# DUF2442 domain-containing protein: minibinder notes

The target is a DUF2442 domain-containing protein from Phaeodactylibacter sp., possibly shown here as a single domain. DUF marks a domain of unknown function.

Target sequence: MIQDEYILSKFNALLPEDKVQVLLKALDLMAEGKFKNKVDCISLAMGIPLFPQIKSIINIEGYKMTVRFDNQEERIIDFLEILEDKKPFHELLLGDYKKFKEVEIIDGTLAWLNIGSWSKDINGNEVFDYYDIDPGLLYENSAPSAGAAVGGGEV

The binder is a 91-residue helical minibinder, and the mutants below are built on it one after another.

Starting design: MKKTLEERVEELLIEFRREIRGEEYVIFKAAKRIAAQADGDAEALRKYIELFEEEYRENPEKYKEEEAREGYKKAYKFYLELLEIFEEAQQ

Backbone model:
Amino acid sequence: MIQDEYILSKFNALLPEDKVQVLLKALDLMAEGKFKNKVDCISLAMGIPLFPQIKSIINIEGYKMTVRFDNQEERIIDFLEILEDKKPFHELLLGDYKKFKEVEIIDGTLAWLNIGSWSKDINGNEVFDYYDIDPGLLYENSAPSAGAAVGGGEV
Amino acid sequence: MKKTLEERVEELLIEFRREIRGEEYVIFKAAKRIAAQADGDAEALRKYIELFEEEYRENPEKYKEEEAREGYKKAYKFYLELLEIFEEAQQ
Repeated sequence: MIQDEYILSKFNALLPEDKVQVLLKALDLMAEGKFKNKVDCISLAMGIPLFPQIKSIINIEGYKMTVRFDNQEERIIDFLEILEDKKPFHELLLGDYKKFKEVEIIDGTLAWLNIGSWSKDINGNEVFDYYDIDPGLLYENSAPSAGAAVGGGEV
Repeated sequence: MKKTLEERVEELLIEFRREIRGEEYVIFKAAKRIAAQADGDAEALRKYIELFEEEYRENPEKYKEEEAREGYKKAYKFYLELLEIFEEAQQ
């Protein structure tokens, strides 16, 4: 997997002492039995999110976005395939193209700051939770940009 | 080695993050905020959990879809486990 290769590349670049600490944390996570994938445990031990994070939006054409992920991949997300009918935020984005294009990158994913819902914080105060999409879902439901090889990724 | 309160909370957040799917992502962001704001205070967290339960009961339209109900259940489980961690630390 391209993500696994990215994580292992990051691990291999660590100083020996840091490698030991990362491995000790990863083994601890594995021993607890809640995380079975070895590379995932190494990623978590390094503080790297398990899912590739979006770094930039290269192009928006219709309801397709070409984005660059932090693992260096360029991928195309087709929002007509991702946005389901009957969901309020999805209907809002599909029905208002100007609003769809007002997307921003926040915390490694795509976010629409003027769409969202109100919730409460620990003290009962109102907090506006803007709508964003899980970067893992975006990655899993994207396709490589033209010319990318299966399993290799672009150089 | 014995884990600190902070380490236990961090591990629980990592486990919760692994269970997150698409529309559930805002739920993870809220959980992280609540865990930080509660800051080990079991009573504050318990009061928040009551508000969380009340929101679910009083807003059936918001939880009409199975996906929304599953997201609620995942978050609820997280908050209950977080409460256990806080209560143990206060003994």

The site has three parts. One is greasy, formed by target residues F35, L44, L50 and F51, with K34 and E32 at its edge. The second is a run of strands with acidic side chains, D129 and D132, leading to D134 in a loop. The third is the turn around D121 and I122. Off to one side sit K87 and H90.

In the starting design, binder helix 1 covers the greasy part and helix 2 runs along the acidic strands. Y48, on helix 3, reaches the turn.

Structures and rankings alike are computed: they reflect predicted interface quality, and no experiment stands behind them.

## 1. R33W

The R33W mutant ranks far worse than the starting design, which stays the best design so far. R33 sits on binder helix 2, where it hydrogen-bonds to target S119, lies against V127 and forms a salt bridge with D129. W33 has no reliably modelled position, so no contacts can be read for it. A likely reason is that the bulky ring fits poorly where the arginine lay.

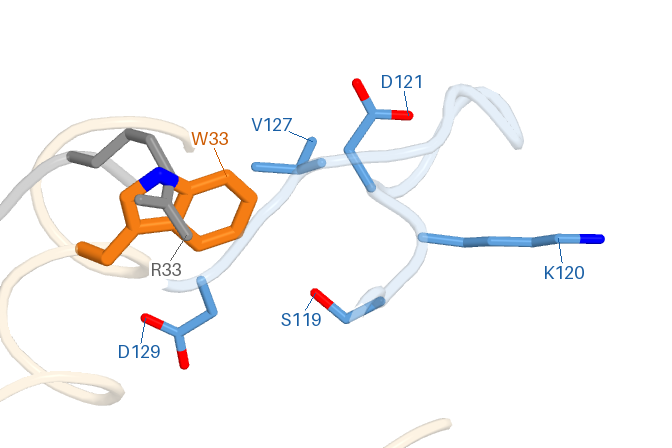
Close-up of R33W with target residues S119, K120, D121, V127 and D129; the old side chain is gray, the new one orange and the target's residues blue. Throughout, dashed lines are the polar contacts of just the one model drawn; the description keeps to bonds found in a majority of the models.

## 2. A38I

Mutating A38 to isoleucine gives a poorer predicted binder, and the starting design is kept. A38 is on helix 2, only just within reach of target I122. I38 makes fuller contact with I122, a greasy pairing that looks favorable on paper. The contacts therefore don't explain the drop, though the larger side chain may crowd its surroundings.

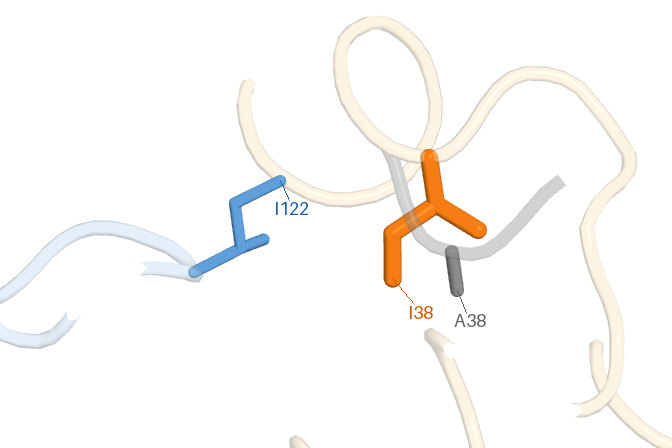
Close-up of A38I with target residue I122.

## 3. R33Y

With R33Y, predicted affinity is about level with the best design so far, which is not replaced. The arginine's hydrogen bond to S119, its contact with V127 and its salt bridge with D129 all disappear, and Y33 only grazes target D121. Losing the charge is thus not enough to explain the steep fall of R33W. Tryptophan's greater size remains the likelier culprit.

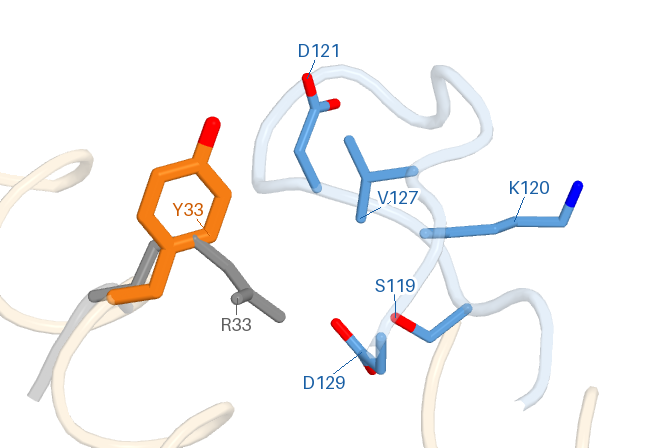
Close-up of R33Y with target residues S119, K120, D121, V127 and D129.

## 4. I34L

I34L neither gains nor loses noticeably in silico, so the starting design carries on. I34, on helix 2, rests against target D121 and I122, and L34 touches the same two residues. Elsewhere, binder E11 picks up a contact with target L29. Isoleucine and leucine are similar in size and equally greasy, which probably accounts for the even result.

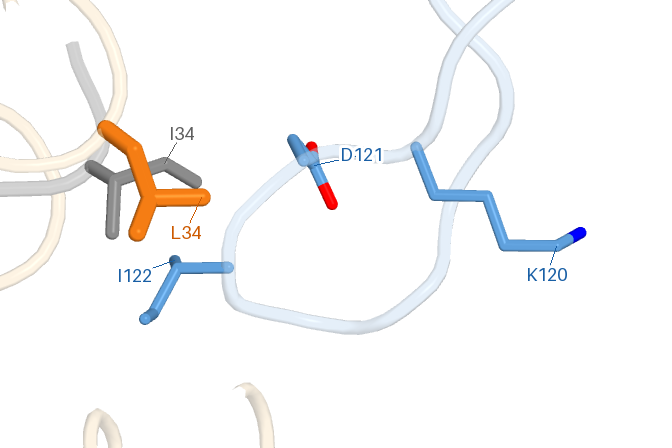
Close-up of I34L with target residues K120, D121 and I122.

## 5. Y48L

Y48L holds level in predicted binding, and the best design so far is unchanged. Y48 reaches across from helix 3 to target D121 and I122; L48 keeps I122 but gives up D121. The result suggests that a fairly large, greasy side chain can serve against I122 even without an aromatic ring.

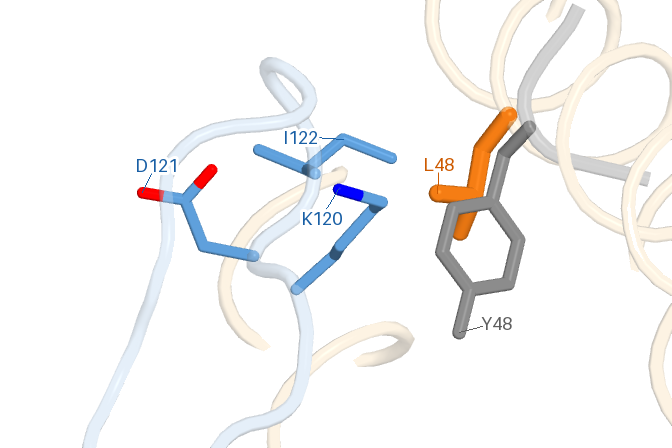
Close-up of Y48L with target residues K120, D121 and I122.

## 6. R17P

There is little to separate the R17P mutant from the best design so far, and the mutation is not carried forward. On helix 1, R17 lies against target F51 and forms a salt bridge with D134. P17 has no lasting contact with the target. This salt bridge seems to contribute little to the predicted ranking, perhaps because charged side chains at a surface also interact well with water.

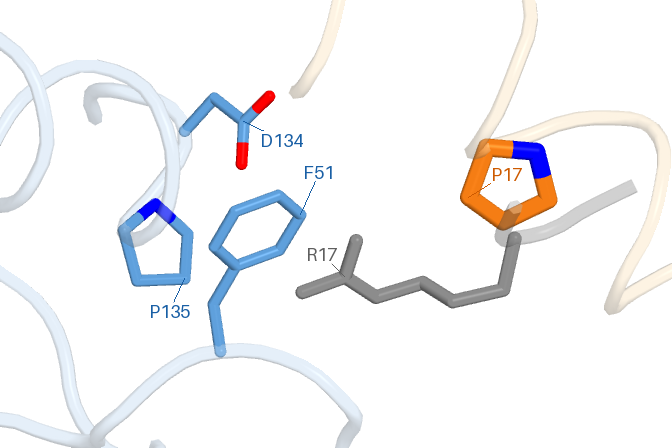
Close-up of R17P with target residues F51, D134 and P135.

## 7. G22W

G22W performs about as well in silico as the starting design, which remains the one to beat. G22 is in the loop after helix 1, at the fringe of target D134 and L137. W22 settles against H90 and L137, and E11 again gains a contact with L29. The extra aromatic surface brings no predicted benefit, and the contacts don't show why.

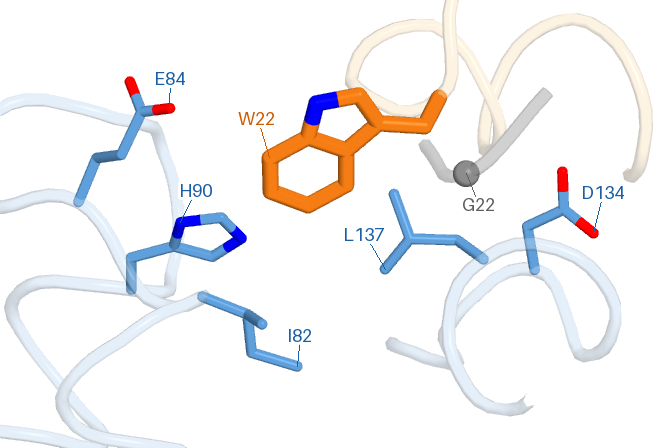
Close-up of G22W with target residues I82, E84, H90, D134 and L137.

## 8. Q37E

The Q37E mutant outperforms the starting design in silico and becomes the best design so far. Q37, on helix 2, touches target I122 and hydrogen-bonds to its backbone. E37 keeps both interactions and adds a contact with D121, while binder R33 gains a hydrogen bond to the backbone of K120. These additions may help, but an acid beside acidic D121 is not an obvious match, so the contacts explain the gain only in part.

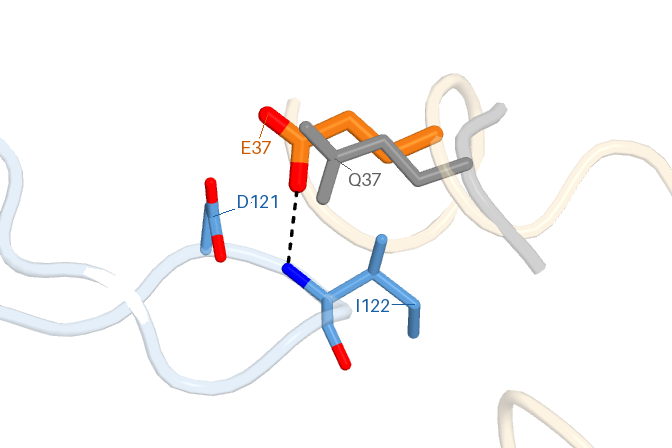
Close-up of Q37E with target residues D121 and I122.

## 9. R18L

R18L, added to Q37E, is predicted to strengthen binding, and the double mutant is now the best design so far. R18 is on helix 1, touching target K34 and F35 and hydrogen-bonding to the backbone of K34. L18 gives up that bond and nestles among F35, L50 and F51. Binder E15 also gains contact with F35 and is no longer close to like-charged E32. A greasy side chain probably suits this greasy pocket better than a charged one.

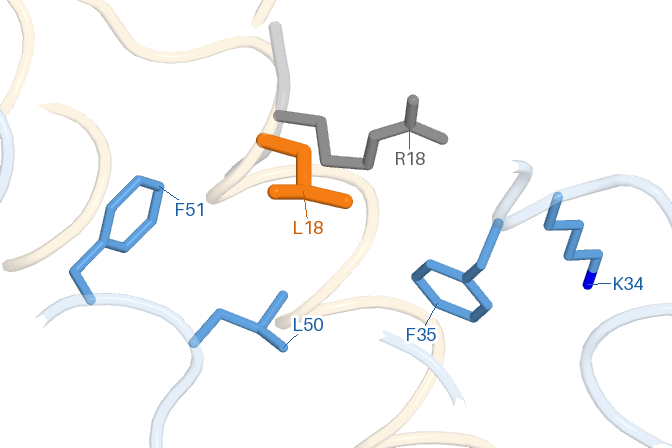
Close-up of R18L with target residues K34, F35, L50 and F51.

## 10. R21S

Replacing R21 with serine makes no real difference to the predicted ranking, so Q37E+R18L stays in place. R21, in the loop after helix 1, has only slight contact with target D134, and so does S21. Binder E23 loses its contact with H90. With so little interaction at position 21 to begin with, a flat result is unsurprising.

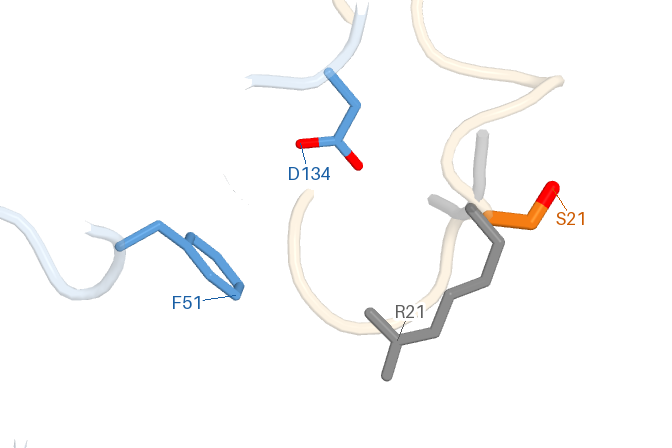
Close-up of R21S with target residues F51 and D134.

## 11. Y48S

Y48S is predicted to weaken binding and is dropped. In the best design so far, Y48 covers target K120, D121 and I122; S48 reaches I122 alone. E23 also loses its contact with H90, as it does in R21S, which holds level. The likelier cause is that serine is too small and polar to cover I122 well.

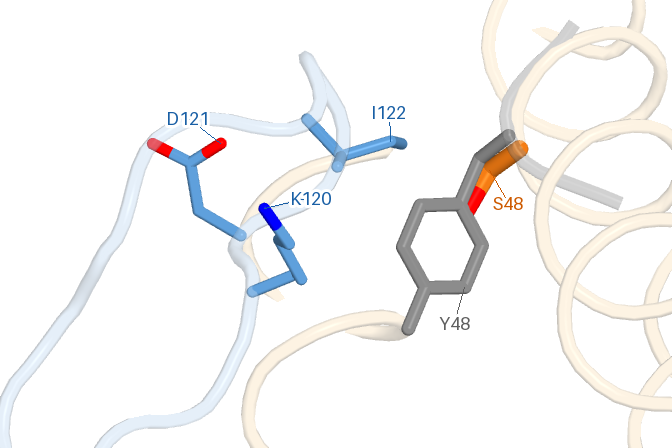
Close-up of Y48S with target residues K120, D121 and I122.

## 12. R17W

The R17W mutant ranks on a par with the best design so far, which is retained. W17 exchanges the salt bridge with target D134 for a hydrogen bond to it, and spreads over L50, F51 and D134. Binder R21 gains contact with F51, but E23 loses K87 and H90. These gains and losses may offset one another; R17P also comes out level, so this position looks tolerant.

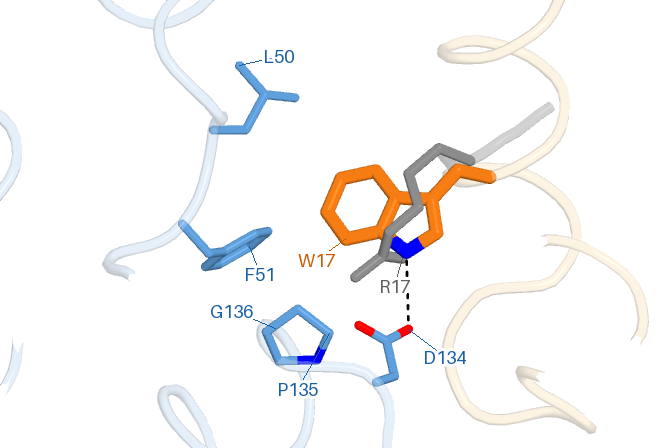
Close-up of R17W with target residues L50, F51, D134, P135 and G136.

## 13. Y48A

Y48A underperforms in silico by a wide margin, leaving Q37E+R18L as the best design so far. A48 still touches target I122 but loses K120 and D121. E23 lets go of K87 and H90, while E11 gains L29. Taken with Y48L and Y48S, the result points to side-chain size as important here, although the contacts don't show why alanine fares worse than serine.

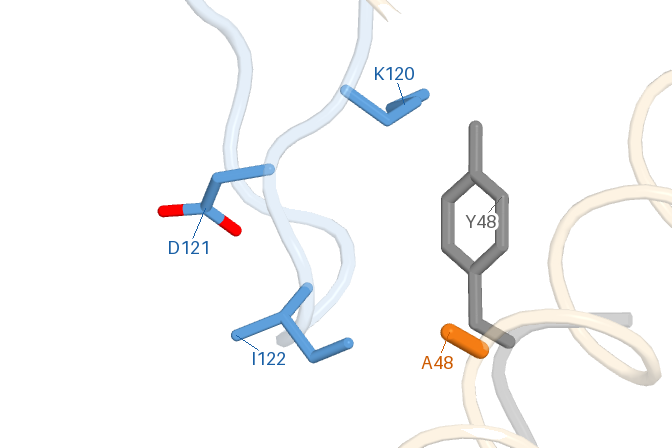
Close-up of Y48A with target residues K120, D121 and I122.

## 14. Y25V

Predicted affinity falls steeply with Y25V, and the mutation is rejected. Y25, at the start of helix 2, lies over target D132, D134 and P135; V25 keeps only D134. Other binder residues gain contacts: R21 with F51, E23 through a salt bridge with K87, and K29 with Y130. They evidently don't compensate, and valine is probably too small to replace the broad tyrosine ring.

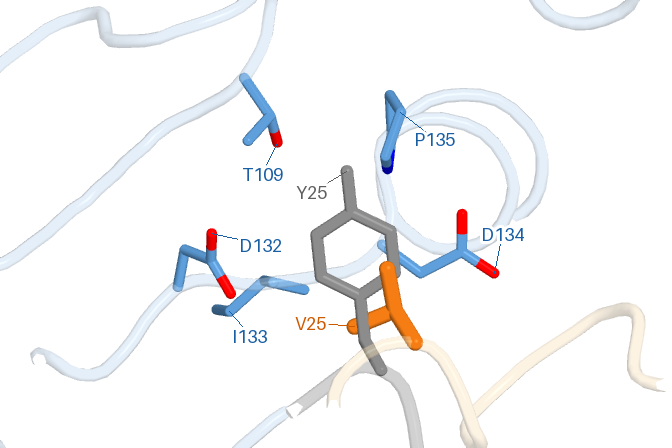
Close-up of Y25V with target residues T109, D132, I133, D134 and P135.

## 15. L45Y

L45Y is a poorer predicted binder than the best design so far, which stands. L45, on helix 3, is at the margin of target I122, and Y45 is no closer. The only other change is E23 losing H90, which R21S shows can happen without a penalty. The contacts leave this drop unexplained.

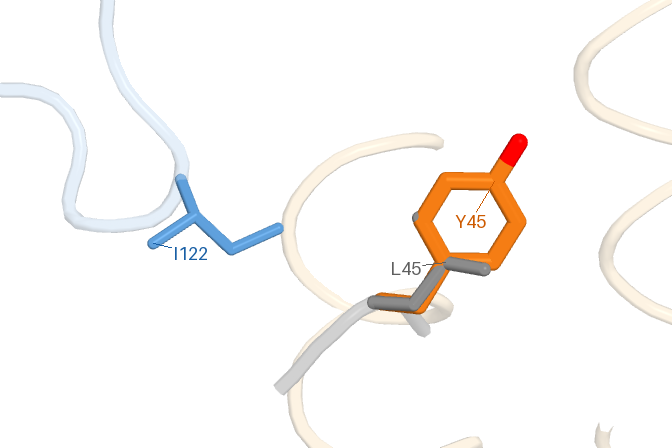
Close-up of L45Y with target residue I122.

## 16. A30R

A30R ranks better than the best design so far and takes its place. A30, on helix 2, only skims target D129. R30 forms a salt bridge with D129, hydrogen-bonds to S117 and lies against S119, while E23 loses its contact with H90. The simplest reading is that a long, positive side chain suits this acidic stretch of strand.

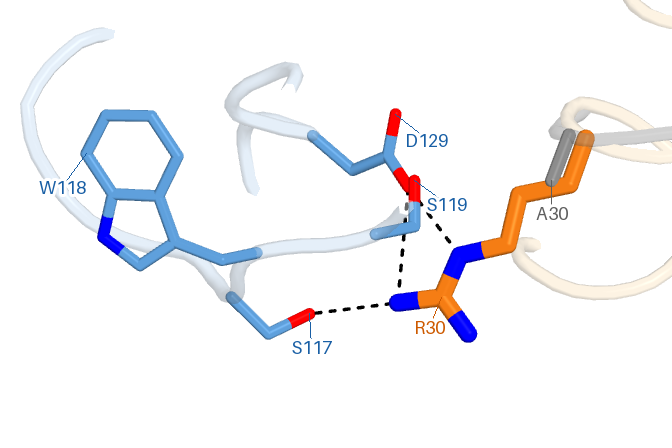
Close-up of A30R with target residues S117, W118, S119 and D129.

## The final design

The overall best is the starting design with Q37E+R18L+A30R, and it ranks far better than the start in silico. Its interface is modelled with confidence.

Final design: MKKTLEERVEELLIEFRLEIRGEEYVIFKRAKRIAAEADGDAEALRKYIELFEEEYRENPEKYKEEEAREGYKKAYKFYLELLEIFEEAQQ

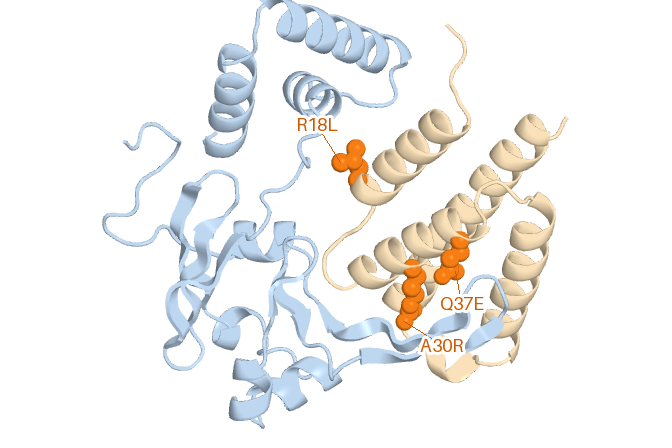
The whole final complex, with the target pale blue, the binder pale orange and the side chains that differ from the start shown as orange spheres.

## What this target wants from a binder

The predictions favor matching each part of the site with its own chemistry. Against target F35, L50 and F51, they favor a greasy side chain at binder position 18, where leucine outranks arginine. Nearby position 17 accepts arginine, proline or tryptophan with little change.

Along the acidic strands, a positive side chain at position 30 is favored, facing D129. Charge alone is no guarantee, though: at position 33 arginine and tyrosine rank about equally, while tryptophan is best avoided. K29 pairs with D132 in the model, but that position is untested.

Over D132, D134 and P135, position 25 favors tyrosine over the much smaller valine. Around D121 and I122, position 48 needs size: tyrosine or leucine, not serine or alanine. Position 34 takes isoleucine or leucine, and position 37 prefers glutamate to glutamine, for reasons only partly clear.

Finally, the predictions caution against adding bulk just because there is a target residue to touch. Isoleucine at 38 and tyrosine at 45 both rank worse, and tryptophan at 22 gains contacts without gaining rank.